The surface covered by this nanobody was a hydrophobic patch, bordered by exposed loop backbone, a tryptophan and a charged helix. It belonged to a glutaredoxin domain-containing protein.

The target sequence: MKKVTIYALSTCLWCKKSKKYFEGKKIPFEAVDYDKQDDARQEEMMEEMRGAGCTGSFPFIKIGGACVQGYDPAEFEKLLGEK

The starting nanobody: DVQLVESGGGLVQAGGSLRLSCAASGFTSGYDSYYWGRQAPGKGREWVSGIRELDGRTAYASSVKGRFTISRDNAKNTLYLQMNNLKPEDTALYYCVKRTFTDDPDTHRIVVYDYWGQGTQVTVSS

Here is the predicted structure of the unmutated complex.
């Protein structure tokens, strides 16, 4: 079972849509709201996002070892279906 | 296009004070955040202090808290760092960064860009 992690902005439409996608599919995920973290944690998160082969954008979504930049249900389904 | 120019660095004795300025020009939005970073010789970059444009919230690295004060003059689009009780370990190239958050509806994401100044040197002698 692939792990799903979402770094989000709490007021971001695309982030909310992404959370609803995984909720609607009943796929467990861990979500962290970047804008609610202290500055040290925010910098740590940004370094992780940019070091994962994605650019710094929200939502940042990791599915297994791959990342997706933004709300992209087709890419979510593709990565969730890979073995 | 965003440009950032730092000034106010120099040589100062331990215990002294300096005020750094960062003049920003070009694109601006209401959601940006600004921070000061520093890089000592032979070391990696260290986040020092940040300020949010929207509500003016500030934060400080533990190594400078109580000694440094970040502020911003919105009318002049200028960021400041007041540095008091300086120590030799504060010696570094100080640079300002503007972090922007831009909605991109075509790719269904909020894109984050960082714009960097070239820095101003601060040297604290013992």
């Amino acid at each position: 079972m692939k792990k799903v992690t979402i770094y989000a902005l709490s007021t971001c439409l695309w982030c909310k849509k992404s959370k609803k996608y995984f909720e609607g599919k009943k796929i467990p995920f861990e979500a962290v709201d970047y804008d609610k973290q202290d500055d040290a944690r925010q910098e740590e998160m940004m370094e992780e996002m940019r070091g994962a082969g994605c650019t710094g954008s929200f939502p940042f979504i990791k599915i297994g070892g791959a990342c997706v930049q933004g709300y992209d249900p087709a890419e979510f389904e593709k990565l969730l279906g890979e073995k | 296009d965003v440009q950032l120019v730092e000034s106010g660095g120099g040589l100062v004795q331990a215990g002294g004070s300096l005020r750094l300025s960062c003049a920003a020009s070009g694109f601006t939005s209401g959601y940006d955040s600004y921070y000061w970073g520093r890089q000592a010789p032979g070391k990696g970059r260290e986040w020092v202090s940040g300020i949010r444009e929207l509500d003016g919230r500030t934060a400080y690295a533990s190594s400078v808290k109580g000694r440094f004060t970040i502020s911003r003059d919105n009318a002049k689009n200028t960021l400041y760092l007041q540095m008091n009780n300086l120590k030799p370990e504060d010696t570094a190239l100080y640079y300002c960064v503007k972090r922007t958050f831009t909605d991109d509806p075509d790719t269904h994401r909020i894109v984050v860009y960082d714009y960097w100044g070239q820095g101003t040197q601060v040297t604290v002698s013992s």

All structures and outcomes here were computed predictions about the interface, not measurements. Numbering runs sequentially along each chain, not by an antibody scheme.

At the start, the binder's CDR3 loop made most of the contacts. Its Phe101, Ile110 and Val112 covered the patch, while its Arg99 and Asp114 formed salt bridges with target Glu43 and Arg50.

The first trial made the edit Gly50Phe in CDR2, where the glycine had grazed target Asp39. It was predicted to be neutral. The ring rested against Asp39 while binder Ala59 lost that contact, perhaps an even trade.

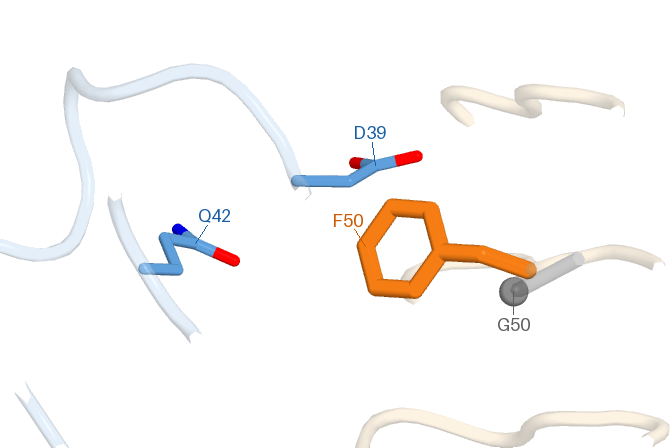
Gly50Phe near target Asp39 and Gln42, with the old residue gray, the new orange and target residues blue. The close-ups each come from a single predicted structure, whose polar contacts are dashed; the text follows the consensus of the predictions, so the two can differ.

The second trial combined Ala59Pro, Asp103Glu and Pro105Leu. The alanine had lain against target Asp39, the aspartate had hydrogen-bonded to target Trp14, and the proline had brushed that tryptophan. Predicted binding hardly moved. All three contacts survived, and added hydrogen bonds to target Thr11 and Thr55 brought no evident benefit.

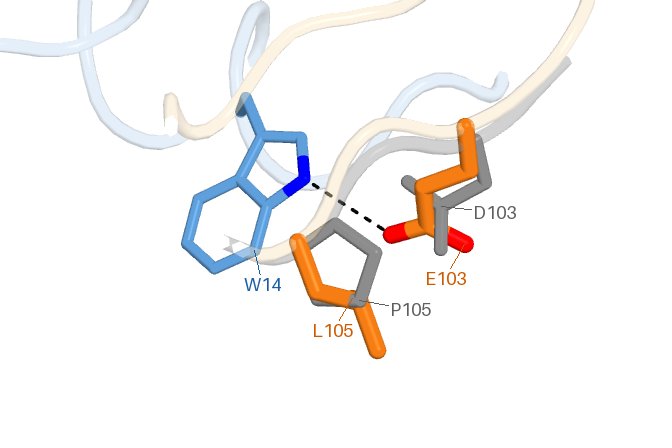
Asp103Glu and Pro105Leu beside target Trp14.

The third trial was His108Glu. The histidine had packed against target Trp14 and Tyr71, bonding to the latter's backbone. This was expected neither to help nor to hurt. Glutamate kept the packing and the bond between backbones, suggesting that histidine's side-chain hydrogen bond was dispensable.

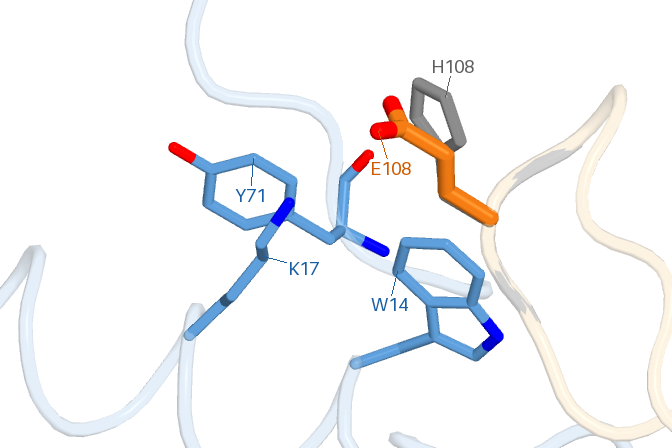
His108Glu with target Trp14, Lys17 and Tyr71.

The fourth trial paired Arg99Tyr with Ile110Lys. The arginine had engaged target Tyr34, Glu43 and Met46, and the isoleucine had covered target Leu9 and Cys12. Together they were predicted to impair binding severely. The nanobody could no longer be placed reliably, plausibly because a salt bridge was removed just as a charge entered the hydrophobic patch.

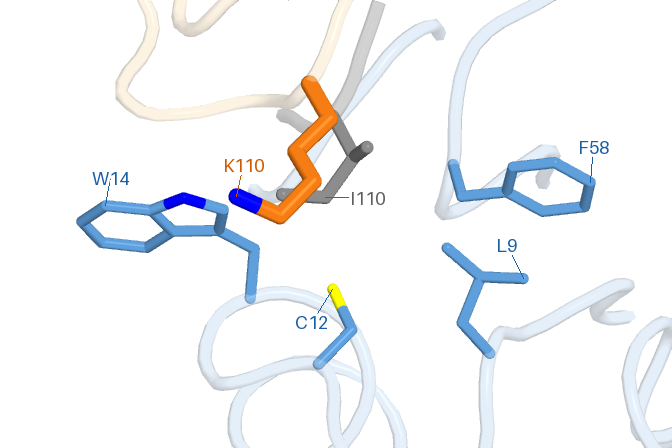
Ile110Lys laid onto the earlier pose, with target Leu9, Cys12, Trp14 and Phe58.

In the fifth trial, Asp104Asn altered a residue that had only skimmed target Trp14. The prediction was neutral, leaving the starting nanobody as the best design so far. Asparagine stayed equally peripheral, so the charge there probably mattered little.

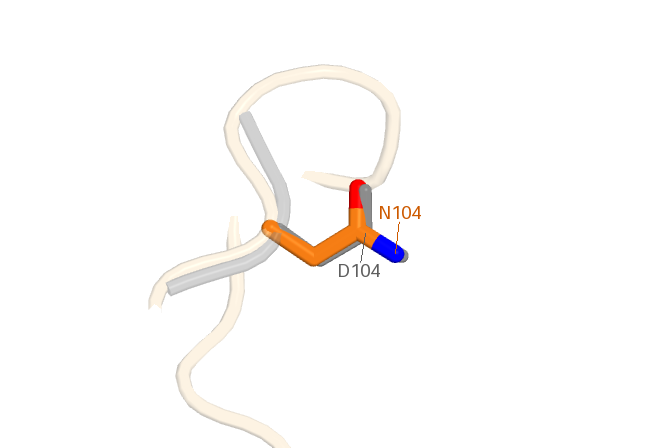
Asp104Asn, with no target residue near enough to draw.

The sixth trial brought Ser33Lys and Tyr34Gln to the binder's CDR1, where neither residue had steadily touched the target. The pair was predicted to strengthen binding and was carried forward. Lys33 formed a salt bridge with target Asp39 and a hydrogen bond with target Gln42, while binder Gln34 found no lasting partner. A long, positive side chain reaching the helix's acidic end was the likely reason, though neither edit was tested alone.

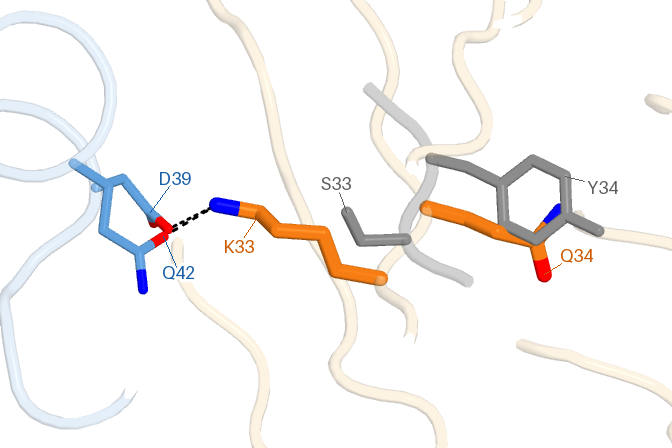
Ser33Lys and Tyr34Gln with target Asp39 and Gln42.

The seventh trial added Thr28Ser, Pro105Tyr and His108Glu. The threonine had lacked a steady partner, the proline had grazed target Trp14, and the histidine had lain against target Trp14 and Tyr71. By the model, binding was about as likely as before, and the edits were dropped. The new tyrosine packed against Trp14 and the glutamate paired with target Lys17, but binder Asp103 lost its bond to Trp14, possibly cancelling the gains.

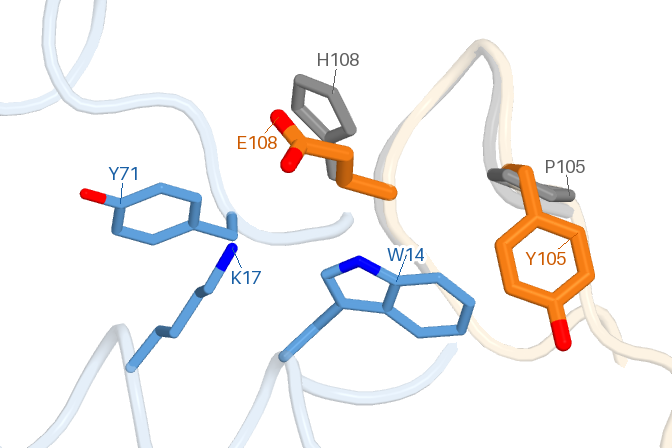
His108Glu and Pro105Tyr with target Trp14, Lys17 and Tyr71.

The eighth trial made Arg99Lys and Phe101Tyr. The arginine had bonded to target Tyr34 and Glu43, and the phenylalanine had rested on target Leu9 and Tyr34. These edits were expected to hurt badly. The lysine held no steady contact, the tyrosine kept only Leu9, and binder Asp114 lost its salt bridge. Lysine may have been unable to replace arginine's broad hydrogen-bonding head, or the added hydroxyl may have fitted the patch poorly.

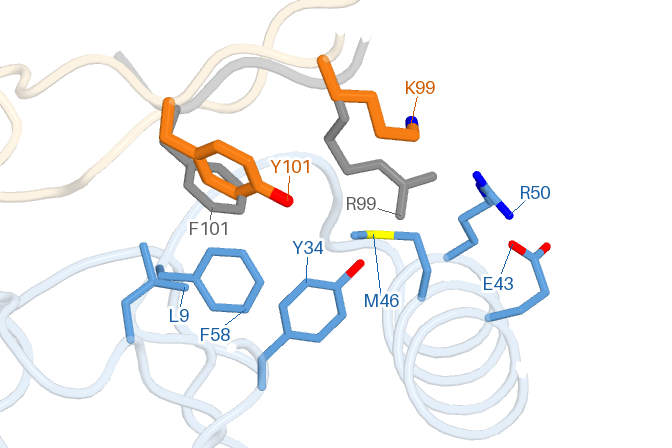
Phe101Tyr and Arg99Lys with target Leu9, Tyr34, Glu43, Met46, Arg50 and Phe58.

The ninth trial joined Glu53Ala, Thr107Tyr and His108Glu. Binder Glu53 had made no steady contact, the threonine had skimmed target Gln69 and Gly70, and the histidine still lay against target Trp14 and Tyr71. Predicted to improve binding, this became the best design so far. The alanine remained free and the tyrosine peripheral, while Glu108 formed a salt bridge with target Lys17. Binder Pro105 and Arg109 engaged target Trp14 as binder Ile110 left it, and binder Tyr31 bonded to the backbone of target Thr11. Since His108Glu had appeared in two neutral trials, its companions probably contributed.

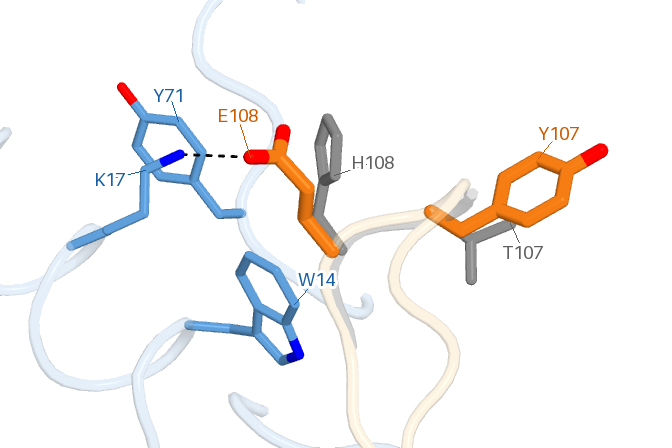
His108Glu and Thr107Tyr with target Trp14, Lys17 and Tyr71.

The tenth trial made Arg99Leu and Arg109Ile. The former arginine had bonded to target Tyr34 and Glu43, and the latter had contacted target Trp14 and Ser57. The variant was less likely to bind, by the model, and was set aside. Isoleucine settled against target Ser57 and Gly70, but leucine found no steady partner, so lost polar contacts were a plausible cause.

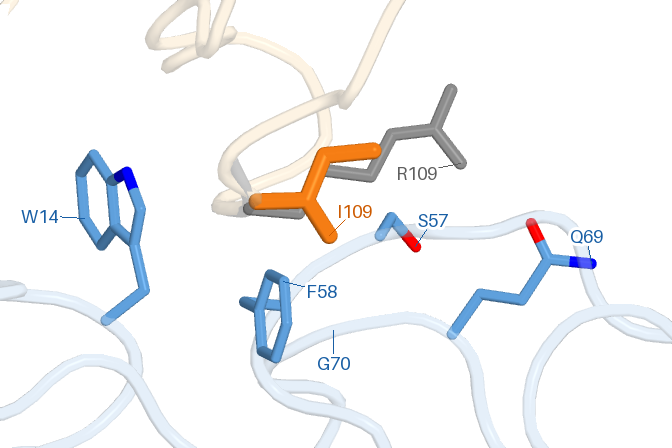
Arg109Ile with target Trp14, Ser57, Phe58, Gln69 and Gly70.

The eleventh trial introduced Ile110Glu and Val112Ile. The isoleucine had covered target Leu9 and Cys12, and the valine target Met46, Gly56 and Phe58. The pair was predicted to be strongly deleterious. Both positions kept their backbone bonds and much of their packing, although binder Tyr31 lost hold of target Leu9 and Thr11. Burying a carboxylate was probably costly, but the extra bulk at 112 could have shared the blame.

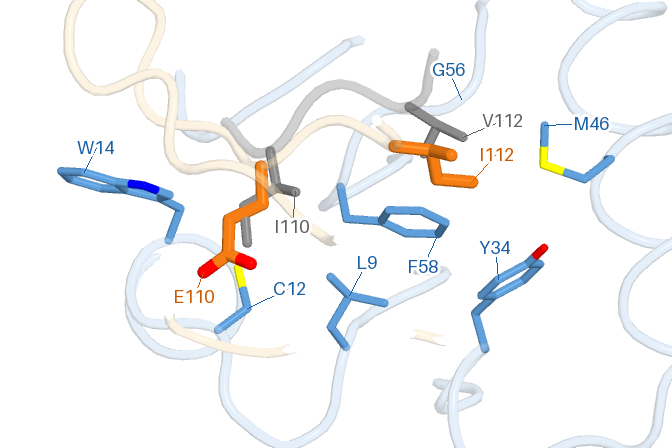
Ile110Glu and Val112Ile amid target Leu9, Cys12, Tyr34, Met46 and Phe58.

The twelfth trial combined Asp103Lys and Arg109Trp. Both old residues had hydrogen-bonded to target Trp14, the arginine through its backbone. Binding was predicted to weaken sharply. The new tryptophan lay along target Ser57, Gln69 and Gly70, but the lysine lost contact, binder Pro105 left Trp14, and binder Glu108 lost its salt bridge. This stretch of CDR3 seemed to have loosened.

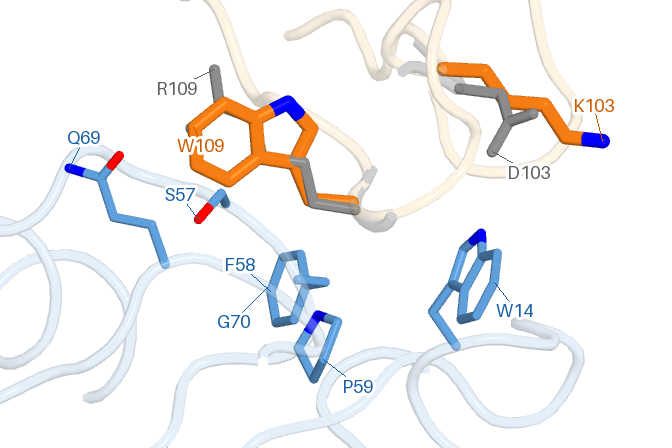
Arg109Trp and Asp103Lys with target Trp14, Ser57, Gln69 and Gly70.

The thirteenth trial made Arg57Ser in the binder's CDR2, at a position with no steady target contact. The edit was predicted to be beneficial and was kept. Serine made no lasting contact either, and binder Tyr31 lost its bond to the backbone of target Thr11, so the contacts did not explain the gain.

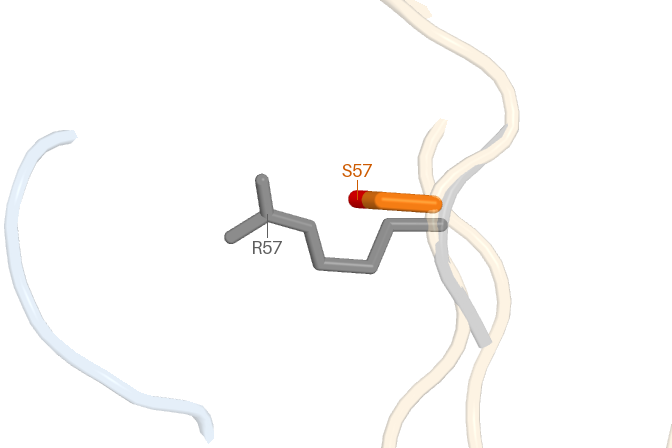
Arg57Ser, with no target residue close enough to show.

The fourteenth trial made Tyr31Trp, Lys33Asn and Asp103Ala. On the target, the tyrosine had touched Leu9, Thr11 and Asp35, the lysine Asp39, Gln42 and Glu43, and the aspartate Trp14. The model made this variant far less likely to bind. The tryptophan merely grazed Leu9 and the asparagine Gln42, while alanine met Trp14 without a hydrogen bond. Stripping polar contacts from several sides of the patch probably accounted for it.

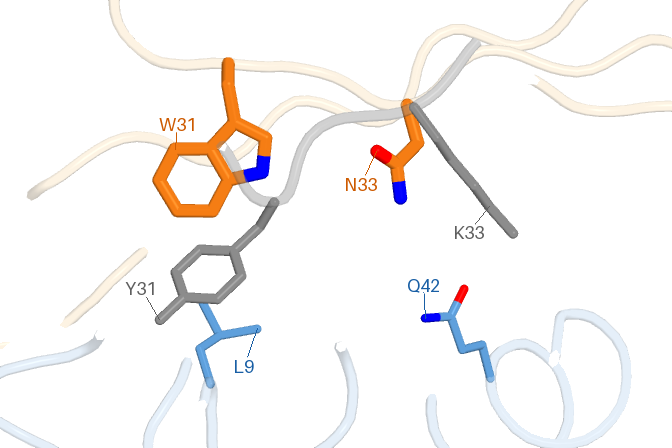
Tyr31Trp and Lys33Asn near target Leu9 and Gln42, with the old binder laid onto the new pose.

The fifteenth trial paired Arg99Lys with Arg109Tyr. One arginine had engaged target Tyr34, Glu43 and Met46, the other target Trp14 and Ser57. The combination was expected to hurt greatly. Lysine kept the Glu43 salt bridge but lost Tyr34 and Met46. Tyrosine bonded to target Gln69, yet neighboring contacts with target Trp14 and Lys17 disappeared. Preserving the charge at 99 was apparently not enough.

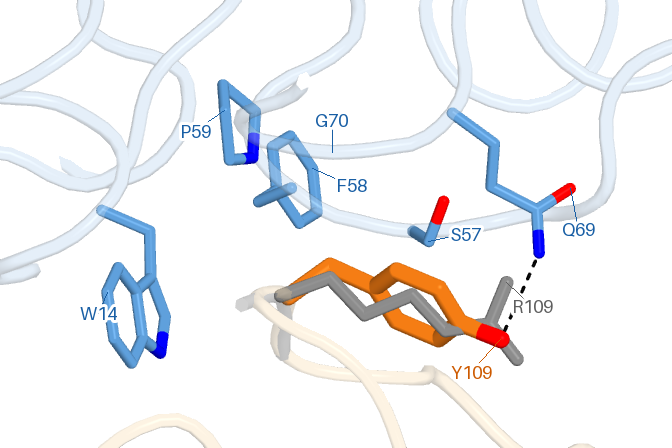
Arg109Tyr with target Trp14, Ser57, Gln69 and Gly70.

The sixteenth trial combined Ile110Lys, Val112Ile and Asp114Asn. The first two residues had covered the hydrophobic patch, and the aspartate had paired with target Arg50. The edits were predicted to impair binding heavily. Backbone bonds to target Phe58 and Gly56 persisted, but the packing against target Cys12, the Arg50 salt bridge and hydrogen bonds to target Trp14 were lost. A charge in the patch and a broken ion pair were both likely costs.

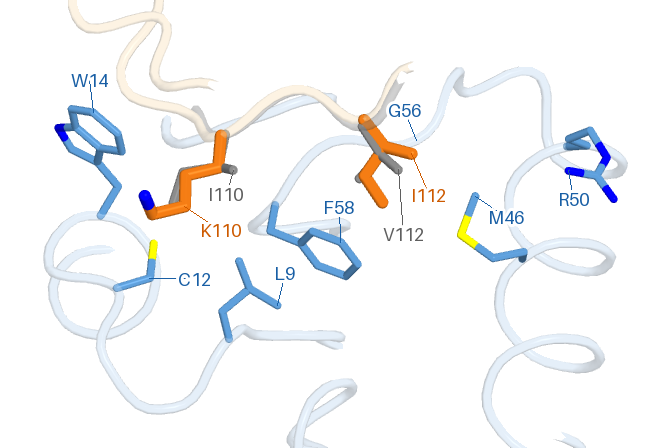
Val112Ile and Ile110Lys with target Leu9, Cys12, Met46, Arg50 and Phe58.

The best design overall came from the thirteenth trial and was predicted to bind far better than the start. It carried Ser33Lys, Tyr34Gln, Glu53Ala, Arg57Ser, Thr107Tyr and His108Glu, and its interface was modelled with confidence.

Its sequence: DVQLVESGGGLVQAGGSLRLSCAASGFTSGYDKQYWGRQAPGKGREWVSGIRALDGSTAYASSVKGRFTISRDNAKNTLYLQMNNLKPEDTALYYCVKRTFTDDPDYERIVVYDYWGQGTQVTVSS

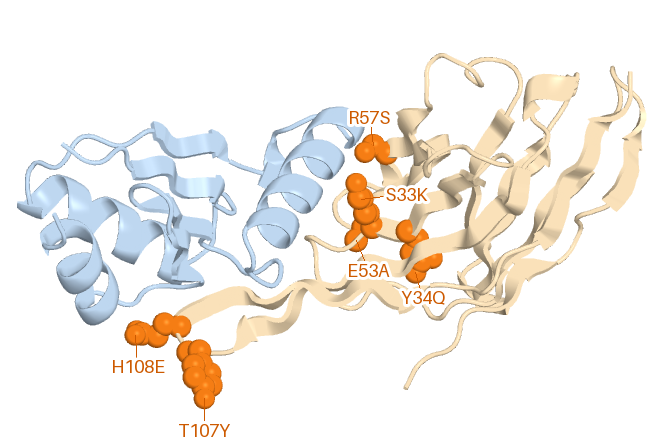
The final complex, with the target pale blue, the binder pale orange and side chains differing from the start as orange spheres.

What the predictions favored was a CDR3 whose backbone at 108, 110 and 112 paired with target Tyr71, Phe58 and Gly56, and whose hydrophobic Phe101, Ile110 and Val112 covered the patch. Around that core they favored complementary charges: binder Lys33 and Arg99 facing target Asp39 and Glu43, binder Asp114 facing target Arg50 and, less decisively, binder Glu108 facing target Lys17. Binder Tyr31 and Asp103 supplied hydrogen bonds at the rim, while positions 50, 104 and 105 tolerated the edits tried.

The warnings all came from combined edits, so no single culprit was isolated. Still, the predictions argued against a charge at binder position 110, an aromatic ring at 109, giving up the polar contacts at the rim, and replacing Arg99, even with lysine.